Researcher: The target is a UspA domain-containing protein from Ranunculales, possibly a single domain of it: MEMTRKILVVVEEVEVARTALQWALHNLLRFGDLIILLHVFPSTRSRNKNKQRSLRLKGFQLALSFKDICDQVPDAKVEIVVREGDQDGRTIASTISEVSASDLVLGLHDRSFLHR

The starting design is a 93-residue minibinder: MPIIEIMFSTLNLPKGELRIIKFEEIRSNGTIDFIRFTFEDEEGNRLLVIVVFPIAKKDPDNERMEEALRELIEIAREAFRRFEEEERRRRER

Here is the predicted structure of the unmutated complex.
Amino acid sequence: MEMTRKILVVVEEVEVARTALQWALHNLLRFGDLIILLHVFPSTRSRNKNKQRSLRLKGFQLALSFKDICDQVPDAKVEIVVREGDQDGRTIASTISEVSASDLVLGLHDRSFLHR
Amino acid sequence: MPIIEIMFSTLNLPKGELRIIKFEEIRSNGTIDFIRFTFEDEEGNRLLVIVVFPIAKKDPDNERMEEALRELIEIAREAFRRFEEEERRRRER
Repeated sequence: MEMTRKILVVVEEVEVARTALQWALHNLLRFGDLIILLHVFPSTRSRNKNKQRSLRLKGFQLALSFKDICDQVPDAKVEIVVREGDQDGRTIASTISEVSASDLVLGLHDRSFLHR
Repeated sequence: MPIIEIMFSTLNLPKGELRIIKFEEIRSNGTIDFIRFTFEDEEGNRLLVIVVFPIAKKDPDNERMEEALRELIEIAREAFRRFEEEERRRRER
């Protein structure tokens, strides 16, 4: 009857991002929900295709390590999305709309998406 | 602890803009573990955003929270704008 609820979880190589996923699994997830693990990797200045390919692979490997965390919950439905983006916010927003996510989970950390 | 009301809740944007309709603060041992924001557009569509804080940190100061809220508002605004665009394209099939 009700369509599947989709929870977008931002995957980053920081501990708070893992904590955010764990929180979502224990406190937010309901039976039948779809977890979408989103990792955004930066565009390279040089446009080197081998470097971009390497960044995408590392991002996917990181997302797989987050998927392993999701395996604690039996029957959890998990998908991985790895996107290239210069600004994480815009890429996160476009992904939310494309998959029709109703929930966004992320960890707050001190790094800025701006230079500095 | 009461729900945090931050100055950004008074930043209702012009008509057609996203609004924050709810703040929820969840604490463990007196330290904020996470905050949940509920954003709503003029048509009643909602997006829930959960921000998780590093466990070993004390509560974020107002400036850091203000920055996070601005970024979350922009993410939400762009998501709703793109969602409306995609729904319109689907209806034109």

How does it sit on the target?

Modeller: It has no reliably predicted position, so it serves as our template without any contacts we can trust. All structures and binding effects here are computed, not measured, and could be mistaken.

Researcher: What happens with V52->P, in the binder's third strand?

Modeller: Predicted affinity decreases. Neither version settles on the target. Proline lacks the backbone NH that strands use for pairing, so it may suit this position poorly.

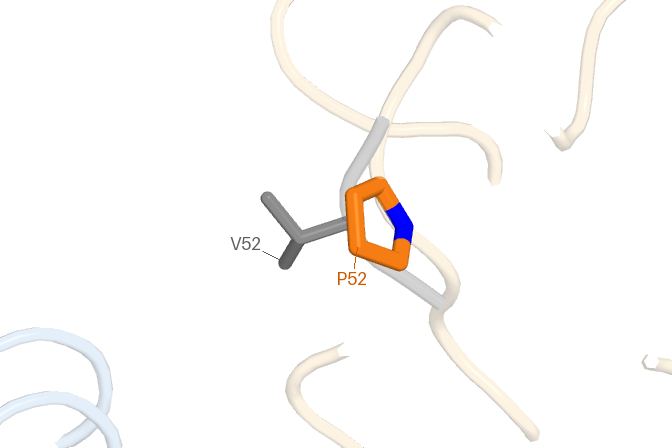
V52->P, with the old binder overlaid on the new pose and no target residue in range; close-ups show old side chains gray, new ones orange and target residues blue. These views use one predicted model apiece and draw its polar contacts as dashes; the discussion ignores those that don't recur across predictions.

Researcher: And L47->A, earlier in that strand?

Modeller: It scores below the template. Alanine gives up most of leucine's nonpolar surface, but with both poses uncertain, I cannot point to a lost contact.

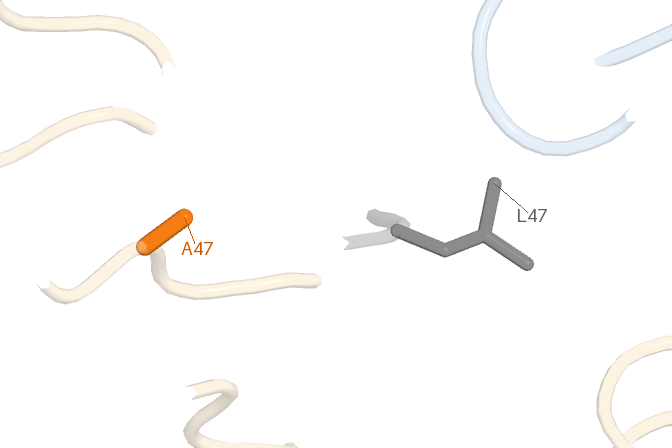
L47->A, with the old binder overlaid on the new pose and no target residue close enough to draw.

Researcher: What about K57->L, in a binder loop?

Modeller: Predicted affinity is essentially unchanged, so the template stays. A positive charge gives way to a hydrophobic side chain, which finds no consistent partner on the target.

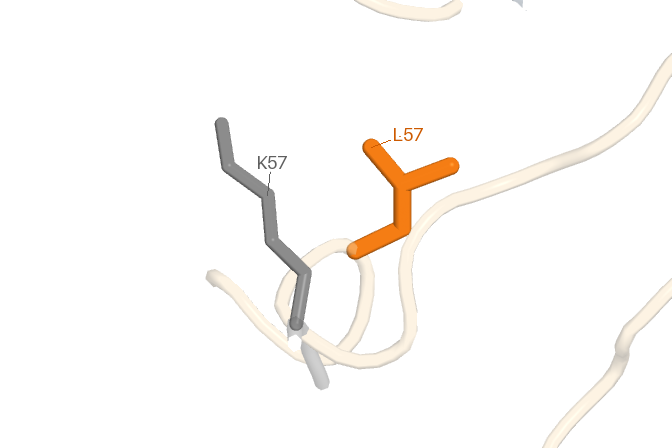
K57->L, with the old binder overlaid on the new pose and no target residue nearby.

Researcher: How does R64->I fare, in the binder's second helix?

Modeller: It underperforms in silico. Isoleucine cannot donate arginine's side-chain hydrogen bonds and is less suited to a helix. Either could matter, though neither design docks convincingly.

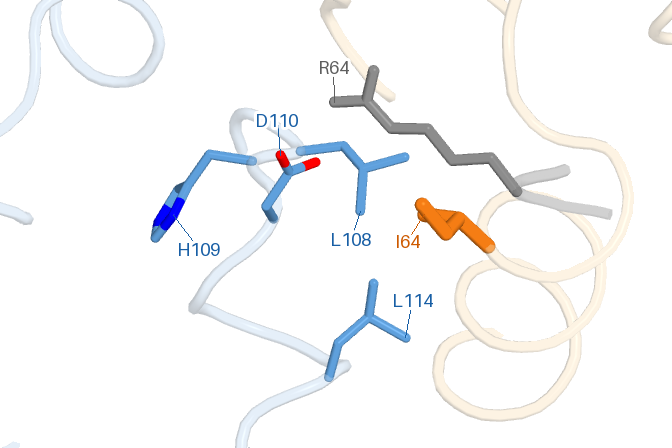
R64->I, shown with target L108, H109, D110 and L114.

Researcher: Suppose L47->A/I55->R are made together, in the third strand and the loop after it?

Modeller: Predicted affinity is lower, and the placement remains uncertain. Two hydrophobic side chains are lost and a charge is added. The alanine is already unfavorable alone, so we cannot blame the arginine.

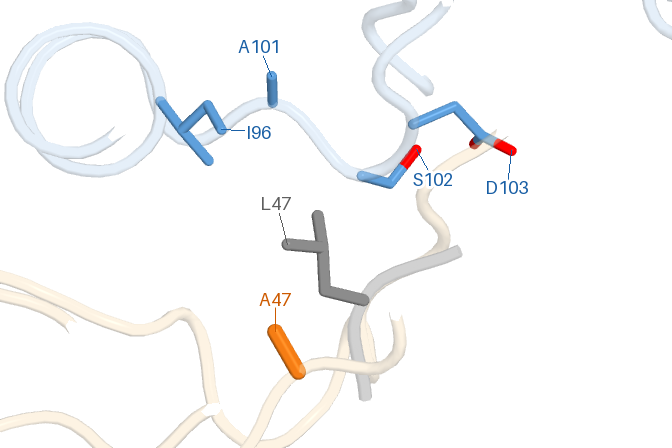
L47->A from this pair, shown with target I96, A101, S102 and D103.

Researcher: What does L47->Y do?

Modeller: This design scores below the template. Tyrosine brings an aromatic ring and a hydroxyl to the strand, but no dependable interface appears that would explain the result.

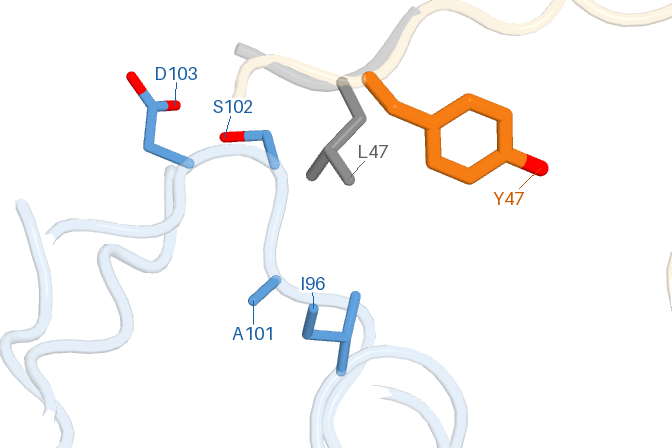
L47->Y, shown with target I96, A101, S102 and D103.

Researcher: And I50->E, further along the strand?

Modeller: Predicted affinity decreases. A branched hydrophobic residue that favors strands becomes a charged one, which would be costly to bury. That is only an inference, since both poses are unresolved.

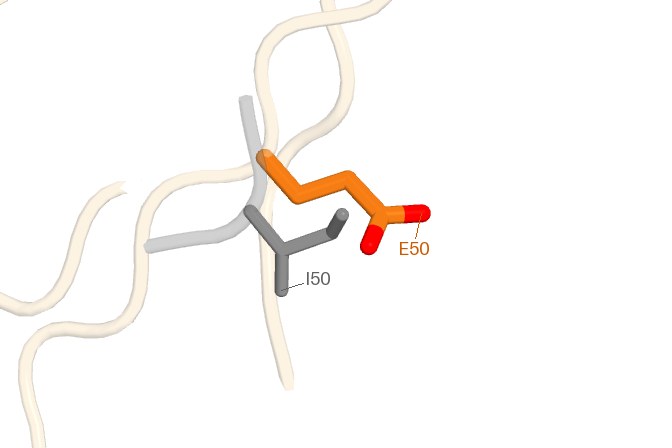
I50->E, with the old binder overlaid on the new pose and no target residue in range.

Researcher: What about A68->K, in the second helix?

Modeller: It scores about level with the template, which we keep. Both residues suit helices, and the longer, charged lysine does not establish a clear pose.

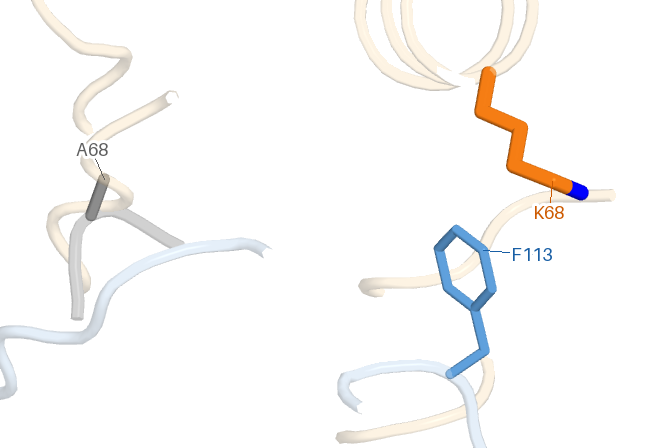
A68->K, with the old binder overlaid on the new pose and target F113 drawn.

Researcher: And A79->I, in the same helix?

Modeller: Predicted affinity is lower. Isoleucine is bulkier and branches next to the backbone, so it could crowd its neighbors. There are no trustworthy contacts to confirm that.

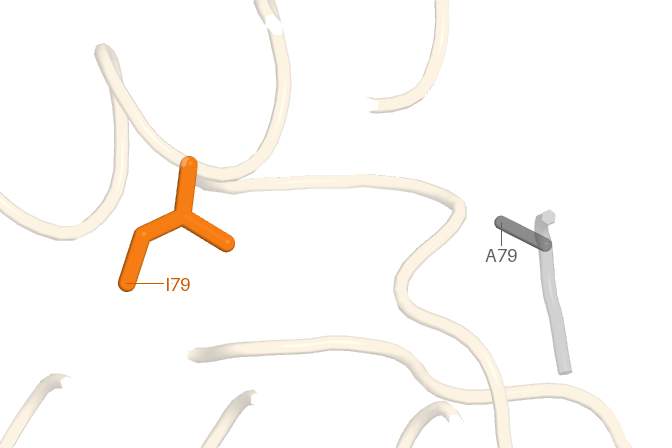
A79->I, with the old binder overlaid on the new pose and no target residue nearby.

Researcher: How does V52->Q/I75->V compare?

Modeller: The pair underperforms in silico. The strand gains a polar side chain and the second helix loses a methylene group. The binder still has no settled position, and the two effects cannot be separated.

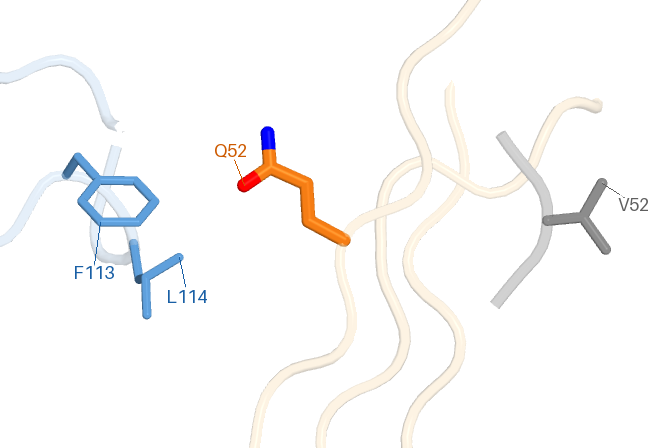
V52->Q from this pair, with the old binder overlaid on the new pose and target F113 and L114 drawn.

Researcher: What about V52->T alone?

Modeller: Predicted affinity decreases, again without a credible pose. Threonine keeps valine's shape but swaps a methyl for a hydroxyl. Taken with the proline and glutamine designs, this suggests that position 52 prefers a side chain that is both nonpolar and comfortable in a strand.

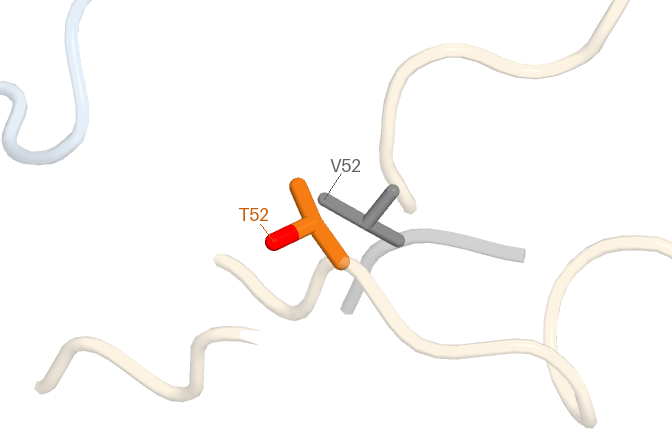
V52->T, with the old binder overlaid on the new pose and no target residue in range.

Researcher: And F83->I/E86->K, late in the second helix?

Modeller: Predicted affinity barely moves, so neither replacement is kept. Removing a ring and reversing a charge leave the docking undetermined. Each could be neutral, or they could offset one another.

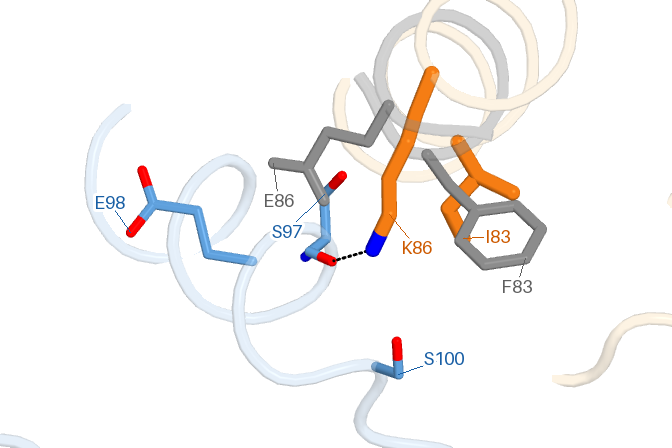
F83->I/E86->K, shown with target S97, E98 and S100.

Researcher: What comes of L47->I/F83->A?

Modeller: It scores below the template. The strand residue changes its branching, while the helix residue loses its ring. With no reliable contacts before or after, either could be responsible.

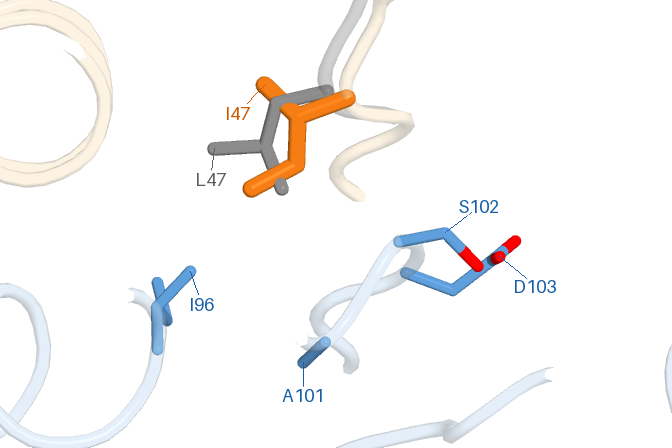
L47->I from this pair, shown with target I96, A101, S102 and D103.

Researcher: And L47->F?

Modeller: Predicted affinity is lower, and the pose stays in doubt. Alanine, tyrosine and phenylalanine each trail leucine here, so its intermediate size and shape may matter more than hydrophobicity alone.

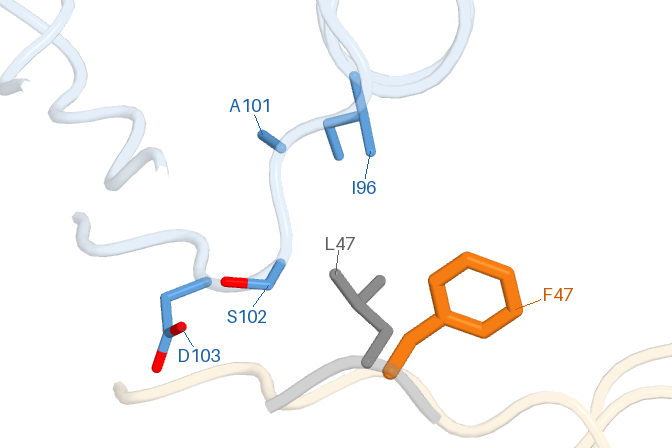
L47->F, shown with target I96, A101, S102 and D103.

Researcher: What about L48->T/L72->I, in the third strand and second helix?

Modeller: Predicted affinity is far higher, and this design becomes the template. The binder now takes a defined position, with T48 forming backbone-to-backbone hydrogen bonds to target S102 and L104. Its third strand thus pairs with a target strand, as in a shared sheet. I72 has no steady contact with the target in this design.

Those hydrogen bonds do not use threonine's side chain. Its branching favors an extended backbone, which may help the pairing, while I72 might adjust how the helix rests within the binder. Neither replacement appears alone, so the credit belongs to the pair.

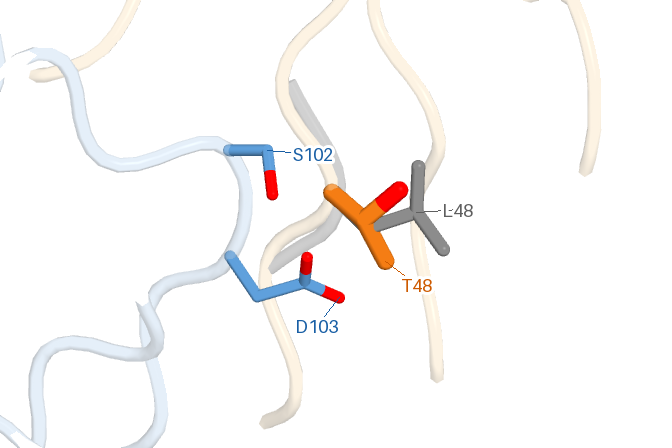
L48->T from this pair, shown with target S102 and D103.

Researcher: On that template, what does I50->Y do?

Modeller: It outperforms the template in silico and is carried forward. I50 already lies against target W23, L28 and V105, with backbone hydrogen bonds to L104 and L106. Tyrosine retains all of these and also reaches target D103.

The larger ring plausibly covers this hydrophobic patch more fully, with a polar tip that can tolerate the neighboring aspartate, although no new hydrogen bond is predicted. A preference for nonpolar surface would also fit the earlier glutamate result.

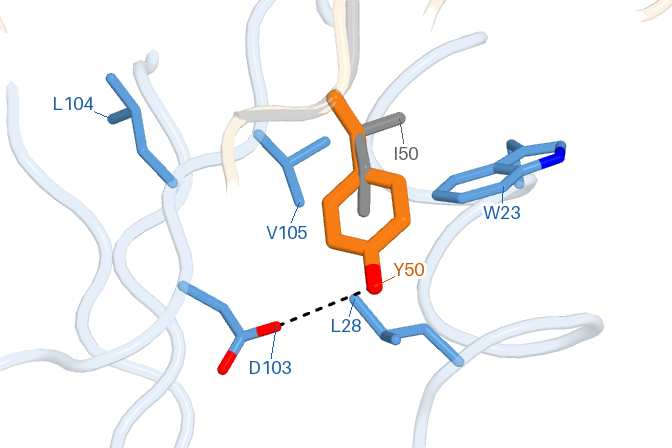
I50->Y, shown with target W23, L28, D103, L104 and V105.

Researcher: And L69->F, in the second helix?

Modeller: Predicted affinity increases, making this the template. Neither leucine nor phenylalanine touches the target consistently, so the contacts do not explain the gain. The ring might improve packing within the binder, but that is conjecture.

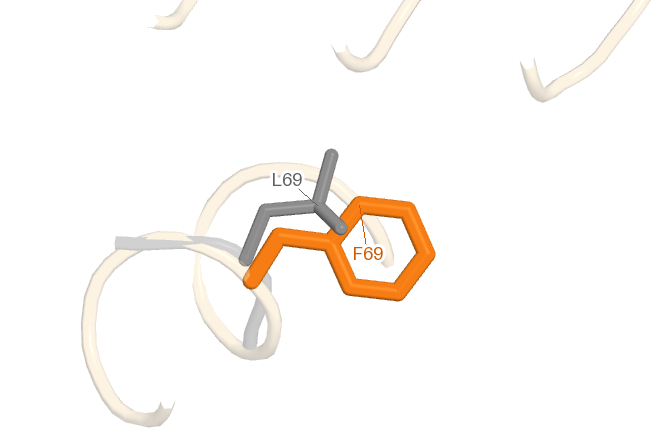
L69->F, with no target residue close enough to draw.

Researcher: What about P54->W, just past the third strand?

Modeller: Predicted affinity is far lower, and proline stays. P54 rests against target V16 and L108. Tryptophan keeps V16 and picks up E15, but loses L108. Elsewhere, binder V52 loses contact with target T19, and binder E71 loses its hydrogen bond to target S112.

Losses on both the strand and the helix suggest that the bulky ring, or the removal of proline's backbone restraint, shifts how the binder is seated.

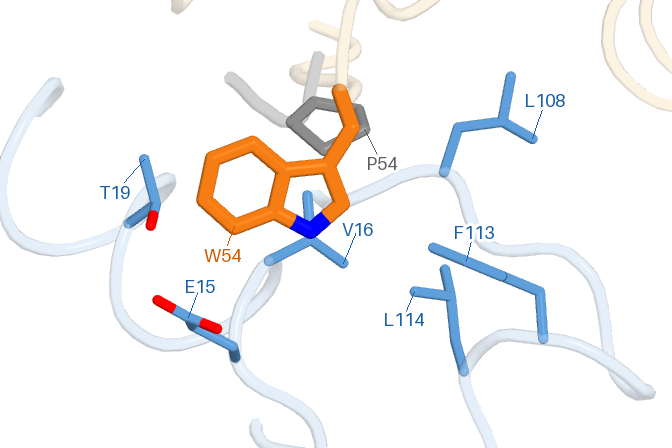
P54->W, shown with target E15, V16, T19, L108, F113 and L114.

Researcher: Which design is best overall?

Modeller: The one carrying L48->T/I50->Y/L69->F/L72->I. It scores far above the start, and its interface is predicted with confidence. Its sequence is: MPIIEIMFSTLNLPKGELRIIKFEEIRSNGTIDFIRFTFEDEEGNRLTVYVVFPIAKKDPDNERMEEAFREIIEIAREAFRRFEEEERRRRER

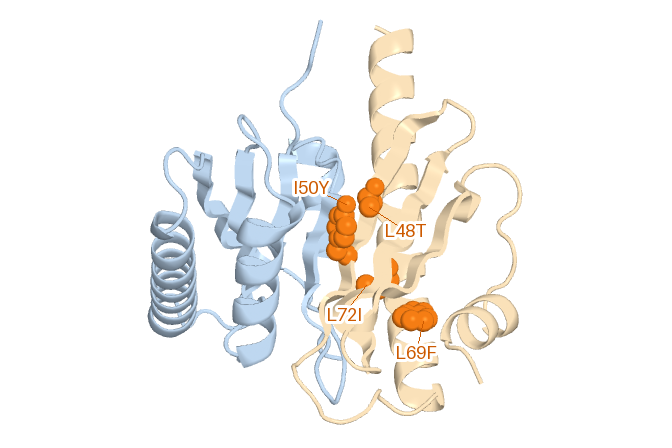
The whole final complex, with the target pale blue, the binder pale orange and side chains that differ from the start as orange spheres.

Researcher: What does this target want from a binder?

Modeller: The predictions favor a strand paired along target residues 102 to 108, held by backbone hydrogen bonds from binder T48, Y50 and V52. Its side chains should be mostly nonpolar and fitted to their sites. The aromatic Y50 covers target W23, L28 and V105, with binder F34 also against W23. The smaller V52 meets target T19, A20 and W23, and L47 meets I96, S102 and D103. Binder V49 rests on target L104, while V51, F53 and a compact P54 gather around L108.

The binder's second helix supplies another surface. It offers polar groups to a target loop: R64 hydrogen-bonds to the backbone of H109, D110 and R111, and E71 to S112 and the backbone of F113. Further along it is more hydrophobic. In the final model, binder I72 touches target F113, I75 lies against G89, I92, A93 and L114, and the small A79 fits against A93 and I96. Behind that interface, phenylalanine is favored at 69.

The predictions argue against proline or polar residues at 52, glutamate at 50, alanine or aromatics at 47, isoleucine at 64 or 79, and tryptophan at 54. All but the last of those warnings come from designs without a settled pose, so their structural explanations remain tentative.